A binder for this site on Darcynin, a protein from Pseudomonadota, faced a mixed chemical problem. The surface placed aromatic rings, which favor nonpolar company, beside charged side chains and loop backbone groups, which need polar partners when water is displaced. The starting design was a helical minibinder of 77 residues.

Target sequence: MNTAPETVTLFMLVKANRSWLDASADERQRNIATHLAPLLTQYEGALRLRYFDTEFYSARISDIWIWEAANHAVWQGFTEALRDTPFWNDFFEIKEILQGVEAQHL

Starting binder sequence: SDDEKIKAVNAVLKKLLEAGKPQDARYAYDDFQEANEELEFNPEVQKLQHAMSVYFNAGGGEEKRRALEALLAVASQ

Modelled complex:
Amino acid sequence: MNTAPETVTLFMLVKANRSWLDASADERQRNIATHLAPLLTQYEGALRLRYFDTEFYSARISDIWIWEAANHAVWQGFTEALRDTPFWNDFFEIKEILQGVEAQHL
Amino acid sequence: SDDEKIKAVNAVLKKLLEAGKPQDARYAYDDFQEANEELEFNPEVQKLQHAMSVYFNAGGGEEKRRALEALLAVASQ
Repeated sequence: MNTAPETVTLFMLVKANRSWLDASADERQRNIATHLAPLLTQYEGALRLRYFDTEFYSARISDIWIWEAANHAVWQGFTEALRDTPFWNDFFEIKEILQGVEAQHL
Repeated sequence: SDDEKIKAVNAVLKKLLEAGKPQDARYAYDDFQEANEELEFNPEVQKLQHAMSVYFNAGGGEEKRRALEALLAVASQ
């Protein structure tokens, strides 16, 4: 009997701080390459990101990061590493992290 | 009134965009949003929200020009 992987989907709702909003495109790319891209590479195959820019639609939430992790252990390891980067505490204020499952019958 | 606030921000955005100052327009828009969160679902503000998002997320060339024209049309109302 096969057991389906238990993926977890996390909706991270954030508000960009001035340190991110005022950064140039080059500064943003350097920070992504330095702090975020290596983590995404480390978790390639086990973690996927979908990103939505909501800046112009909401004053409270500027971005929604939708993470799909293979399991909770992957999510825990990723967030422990992410907490050590400026993306967690400097560039963005995390307003909410919501976990959900895709509805099968709508 | 809400209509006066919307007309005022539209006029500011139109002026700045026509002057080739899109980043200043973005800052003015951000200030409007923060000061007027209760207008988030106002239908005229929602038109502006979408036009701003399309413009600032457009690539280059013709896509960017069409997005700017649409945004200026919204801001002219």

The site centered on a target loop comprising Glu55, Phe56, Tyr57, Ser58 and Ala59. Nearby lay Lys15, Tyr51 and Asp53 on strands, and Arg18, Leu21, Asp22 and Arg28 on helices. All structures here were modelled, so every effect on binding is a prediction rather than a measurement. Each trial made one substitution in the running best, initially the starting design.

## Trial 1: Q49L

Q49L put leucine in place of Gln49, which lay on the binder's third helix against target Phe56 and Tyr57. The variant ranked far worse, and the model could not place it reliably on the target. Although leucine often suits aromatic neighbors, its branched shape or lack of a polar tip may have fitted poorly here.

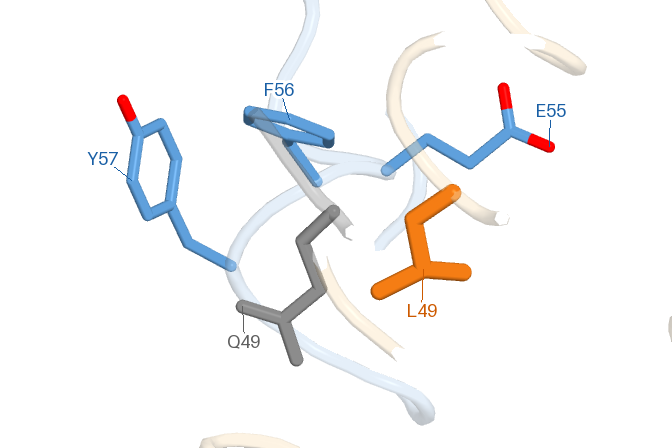
Q49L beside target Glu55, Phe56 and Tyr57, with the old side chain gray, the new one orange and target residues blue. The close-ups each come from a single predicted structure, whose polar contacts are dashed; the description keeps to bonds found in a majority of the models.

## Trial 2: N57R

Binder Asn57, also on the third helix, made a hydrogen bond to target Asp53. Lengthening it to arginine with N57R left the ranking essentially unchanged, and the substitution was not kept. Arginine rested against Asp53 and formed a salt bridge, but in this design the exchange of one polar interaction for another apparently brought no net benefit.

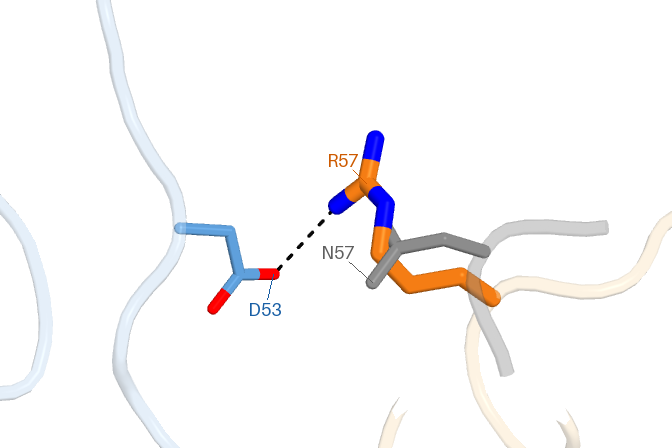
N57R with target Asp53.

## Trial 3: Y29P

Y29P replaced Tyr29 on the binder's second helix, a residue that contacted target Phe56 and hydrogen-bonded to its backbone. The design fell far behind in the prediction, with no dependable binding geometry. Proline lacks both the aromatic ring and the hydroxyl, and it tends to disrupt helices, so several losses may have coincided.

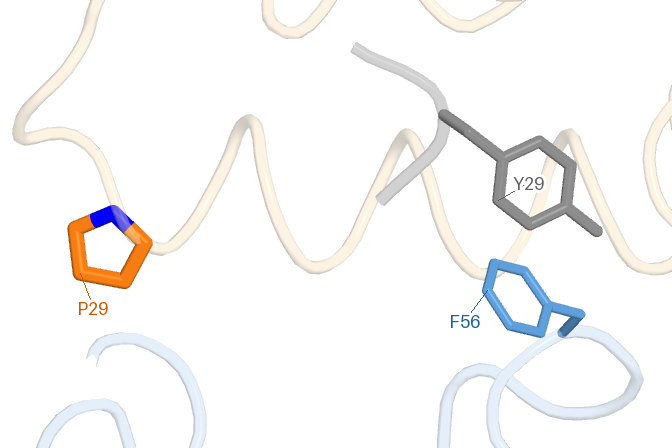
Y29P, overlaid on the earlier design's pose, with target Phe56.

## Trial 4: D24E

Asp24, on the binder's second helix, had no persistent contact with the target. D24E added a methylene group while preserving the charge, and the variant ranked about level with the running best. Glu24 likewise stayed clear of the target, which probably explained the indifference, although binder Tyr27 now touched target Arg18. Aspartate was retained.

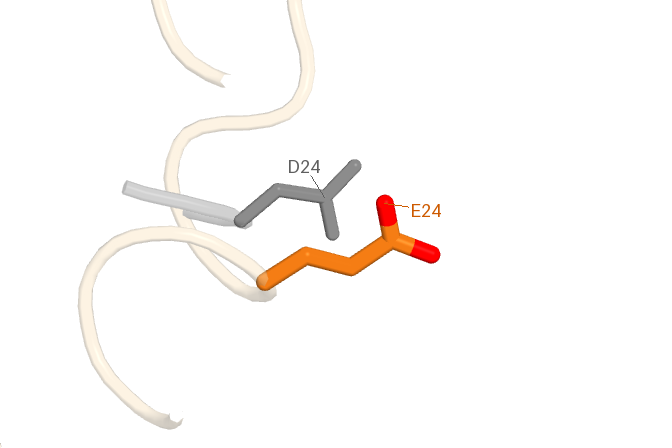
D24E, with no target residue near enough to be drawn.

## Trial 5: Q49M

Q49M gave the binder a flexible, unbranched methionine where Gln49 met target Phe56 and Tyr57. It underperformed in silico. Methionine still reached both rings, while binder Gln23 gained a hydrogen bond to the backbone of target Leu21 and binder Tyr27 met target Arg18. These contacts did not explain the decline. A glutamine-like shape may have preserved the pose without replacing the contribution of the amide.

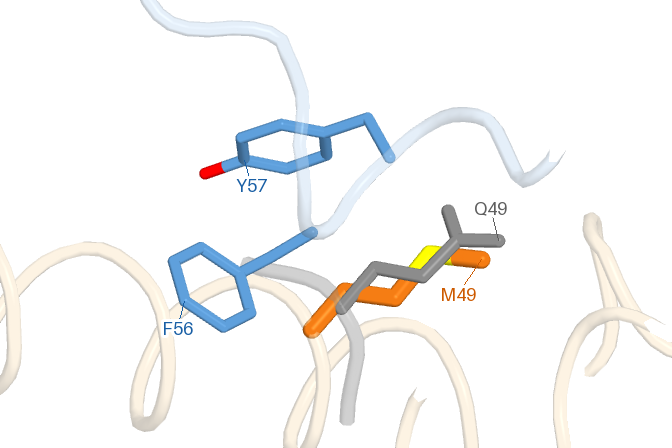
Q49M with target Phe56 and Tyr57.

## Trial 6: R26E

From the binder's second helix, Arg26 formed a salt bridge with target Glu55 and leaned against target Phe56. R26E reversed its charge. The result ranked far worse, and its position on the target became uncertain. Repulsion was a likely cause, since the new carboxylate would have joined binder Asp30 in facing the acidic Glu55.

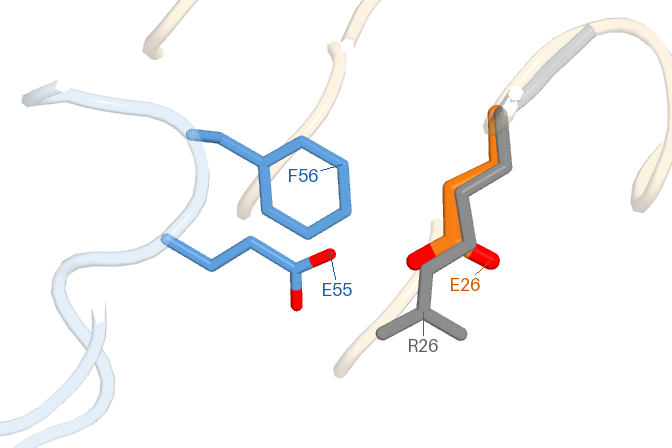
R26E, superposed on the earlier design's pose, with target Glu55 and Phe56.

## Trial 7: Q49F

Q49F offered an aromatic ring to target Phe56 and Tyr57, the neighbors of binder Gln49. This variant underperformed by a wide margin in silico and yielded no trustworthy complex. Taken with leucine and methionine, it suggested that the position favored a slender side chain with a polar end, and tolerated branching or bulk especially badly.

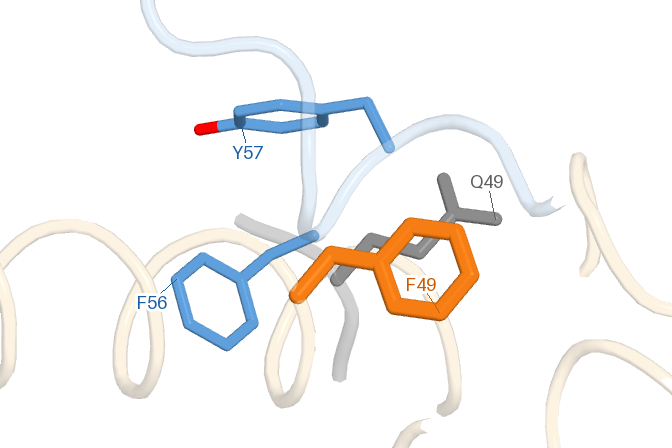
Q49F with target Phe56 and Tyr57.

## Trial 8: F56M

The binder had its own Phe56, on the third helix, in contact with the target's Phe56. Exchanging it for methionine in F56M put the design far behind in the prediction. No reliable pose emerged. Methionine is also hydrophobic, so the rigid, flat face of the ring was probably what mattered.

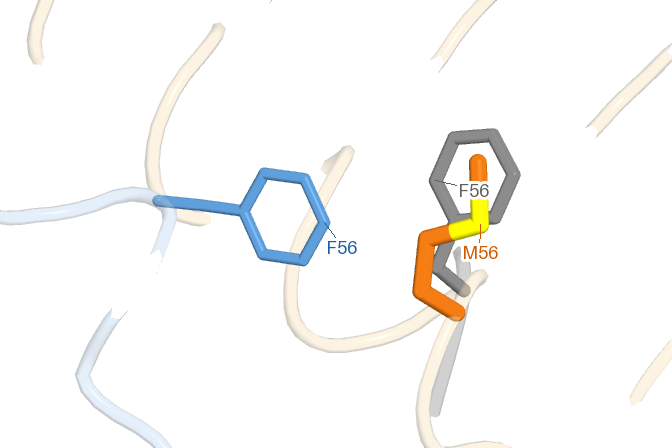
Binder substitution F56M with target Phe56.

## Trial 9: Y27K

Y27K placed a positive charge on the binder's second helix, where Tyr27 only grazed target Asp22. The modelled interaction got weaker. Lysine made no lasting target contact despite the nearby acid, and a new hydrogen bond from binder Gln33 to the backbone of target Glu55 did not compensate. Tyrosine may have offered useful surface at the edge of the site.

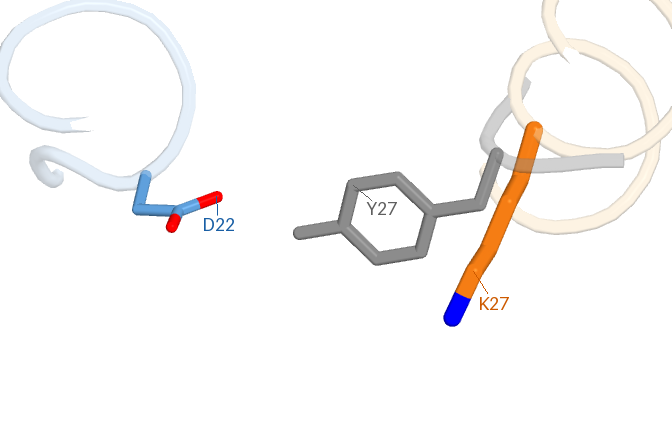
Y27K with target Asp22.

## Trial 10: E40L

Glu40 sat in a binder loop, brushing target Tyr57 and Ser58. E40L made this position nonpolar, and the variant ranked far worse, without a well-defined placement on the target. Leucine cannot hydrogen-bond through its side chain and may have been a poor partner for the exposed polar groups of the target loop.

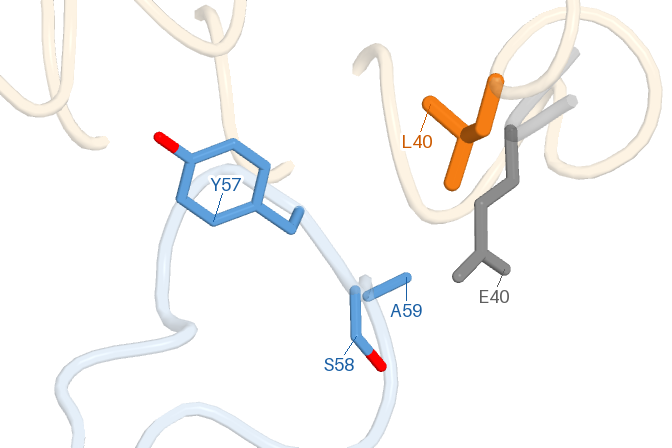
E40L with target Tyr57, Ser58 and Ala59.

## Trial 11: F56A

F56A trimmed binder Phe56 to a methyl group, removing the ring that met target Phe56. The design underperformed severely in silico, and the model again failed to settle on a complex. Since neither a small nor a long flexible hydrophobic residue had served, the aromatic pairing appeared to anchor the interface.

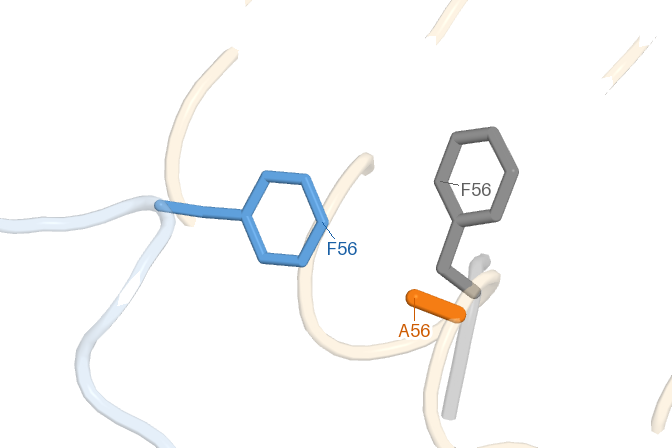
Binder substitution F56A with target Phe56.

## Trial 12: D30K

Binder Asp30, one helical turn from Arg26, held its negative charge close to target Glu55. D30K reversed that charge. The variant came out ahead in the prediction and became the running best.

Lys30 formed a salt bridge with Glu55 and lay against both that residue and target Leu21. In addition, binder Gln23 hydrogen-bonded to the Leu21 backbone, and binder Tyr27 settled against target Arg18 and Leu21. Turning a repulsion into an attraction was the likeliest benefit, because similar Gln23 and Tyr27 contacts had appeared earlier without improving the ranking.

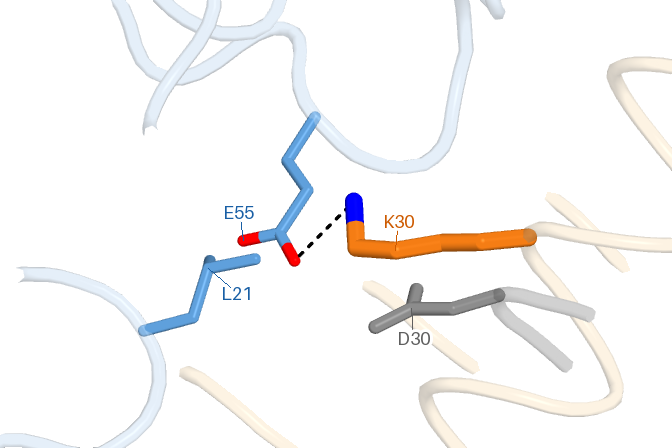
D30K with target Leu21 and Glu55.

## Trial 13: R26N

In the new running best, binder Arg26 still paired with target Glu55 and touched target Phe56, but also lay near the like charge of target Arg28. R26N made it short and neutral. The modelled interaction weakened.

Asn26 kept the Phe56 contact but lost the salt bridge, and binder Gln23, Tyr27 and Lys30 all lost touch with target Leu21. Together with R26E, this implied that attraction to Glu55 was worth more than relief from Arg28.

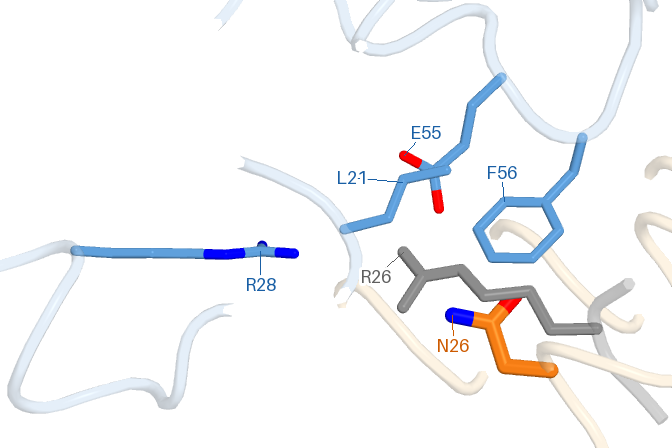
R26N with target Leu21, Arg28, Glu55 and Phe56.

## Trial 14: Y29H

Y29H substituted a smaller aromatic ring for binder Tyr29, which both contacted target Phe56 and hydrogen-bonded to its backbone. The prediction showed no clear difference, and tyrosine stayed. His29 preserved the ring contact without the hydrogen bond, and binder Glu37 parted from target Ala59. A new hydrogen bond between binder Arg26 and the backbone of target Leu21 may have offset these losses.

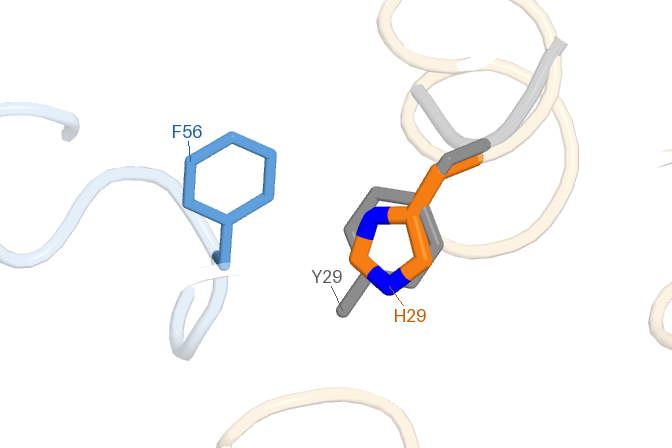
Y29H with target Phe56.

## Trial 15: E40Q

E40Q converted the carboxylate of binder Glu40, only lightly in touch with target Tyr57 and Ser58, into an amide of similar size. It outperformed the running best in silico and was carried forward alongside D30K. Gln40 formed a hydrogen bond to the Tyr57 backbone. An amide can donate such a bond, whereas neither a charged glutamate nor a leucine side chain can, which plausibly accounted for both results at this position.

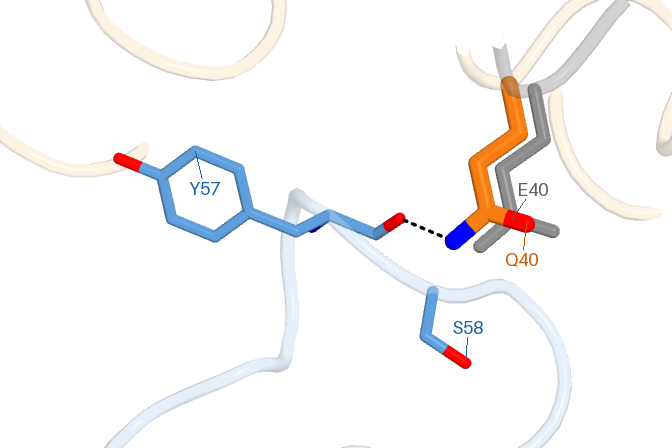
E40Q with target Tyr57 and Ser58.

## Trial 16: N57R

N57R was now made in the design carrying Lys30 and Gln40, where binder Asn57 still hydrogen-bonded to target Asp53. The modelled interaction got stronger, and this variant became the running best. Arg57 lay against Asp53 and formed a salt bridge, just as in trial 2, so its contacts alone did not explain the different outcome. The intervening substitutions may have steadied the interface enough for this charge pair to contribute.

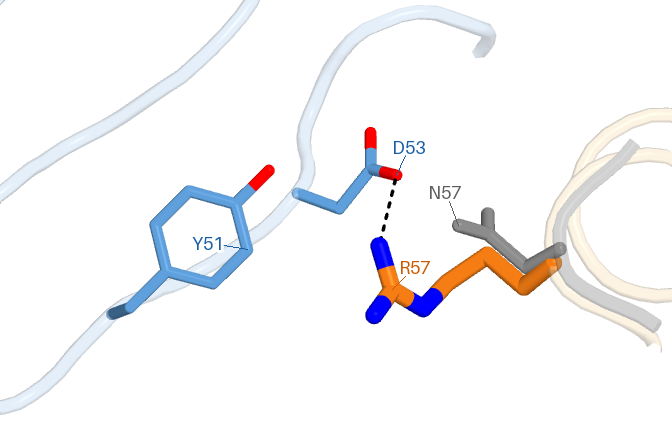
N57R with target Tyr51 and Asp53.

## Trial 17: S53A

Binder Ser53, on the third helix, nestled against target Phe56 and Tyr57. S53A removed its hydroxyl. The ranking hardly moved, and serine was retained. Alanine touched the same rings, suggesting that a small side chain sufficed and the hydroxyl added little.

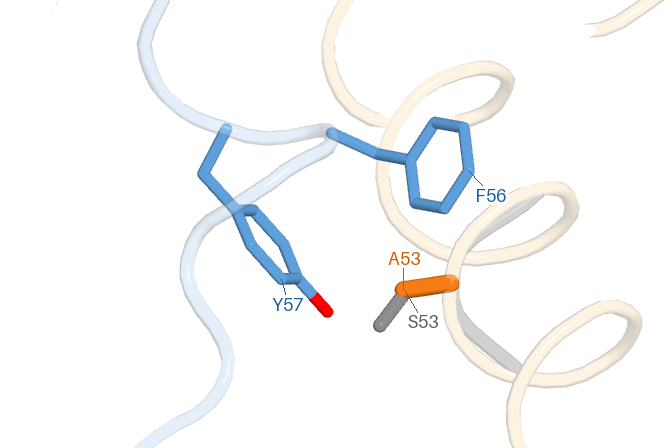
S53A with target Phe56 and Tyr57.

## Trial 18: Y29H

Y29H was repeated with Gln40 and Arg57 now present, while binder Tyr29 still engaged target Phe56 through contact and a backbone hydrogen bond. The variant ranked far worse and was not kept.

His29 preserved both interactions, but binder Glu37 lost its contact with target Ala59, and binder Gln40 lost its hydrogen bond to the target Tyr57 backbone. The shorter ring may have shifted the binder along the target loop, costing a Gln40 bond that had not existed in trial 14.

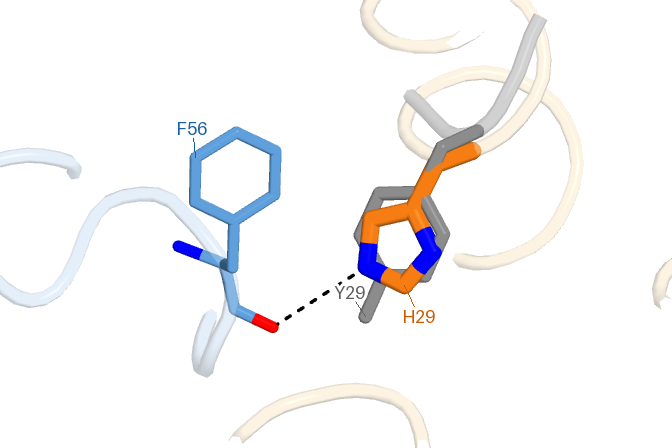
Y29H with target Phe56.

## The final design

The best design overall came from trial 16 and combined D30K, E40Q and N57R. It ranked far better than the start, and its interface was predicted with confidence.

Final binder sequence: SDDEKIKAVNAVLKKLLEAGKPQDARYAYKDFQEANEELQFNPEVQKLQHAMSVYFRAGGGEEKRRALEALLAVASQ

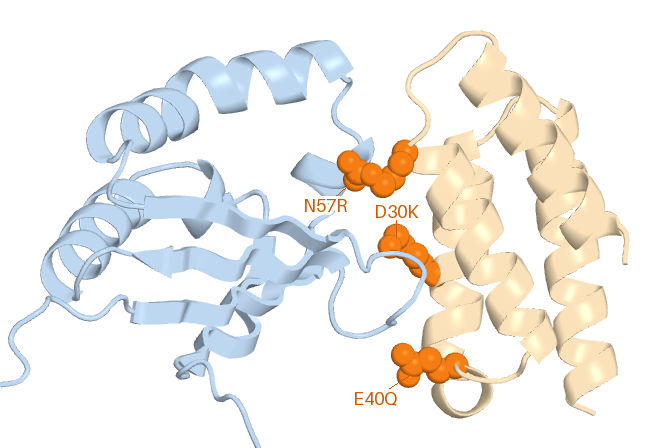
The whole final complex, with the target pale blue, the binder pale orange and side chains that differ from the start as orange spheres.

## What the target wanted from a binder

The predictions favored a close-fitting surround for target Phe56 and Tyr57. On the binder, this meant phenylalanine at 56, tyrosine at 29, a slender polar glutamine at 49 and a small residue at 53. Binder Gln33, His50 and Met52 also contacted these residues, but were never varied.

Around this core, the predictions favored long, positive side chains facing the target's acids: binder Arg26 and Lys30 for Glu55 and, once Lys30 and Gln40 were in place, Arg57 for Asp53. An amide at binder position 40 suited the target Tyr57 backbone, and tyrosine at 27 covered target Arg18, Leu21 and Asp22. The final model also paired binder Glu34 with target Lys15, an interaction left untested.

The predictions disfavored acids facing target Glu55, hydrophobic replacements at binder positions 40 and 49, proline at 29, and loss of the rings at 27 and 56. Histidine at 29 was tolerated in one design and very costly in another, so a substitution had to be judged in the sequence that would carry it.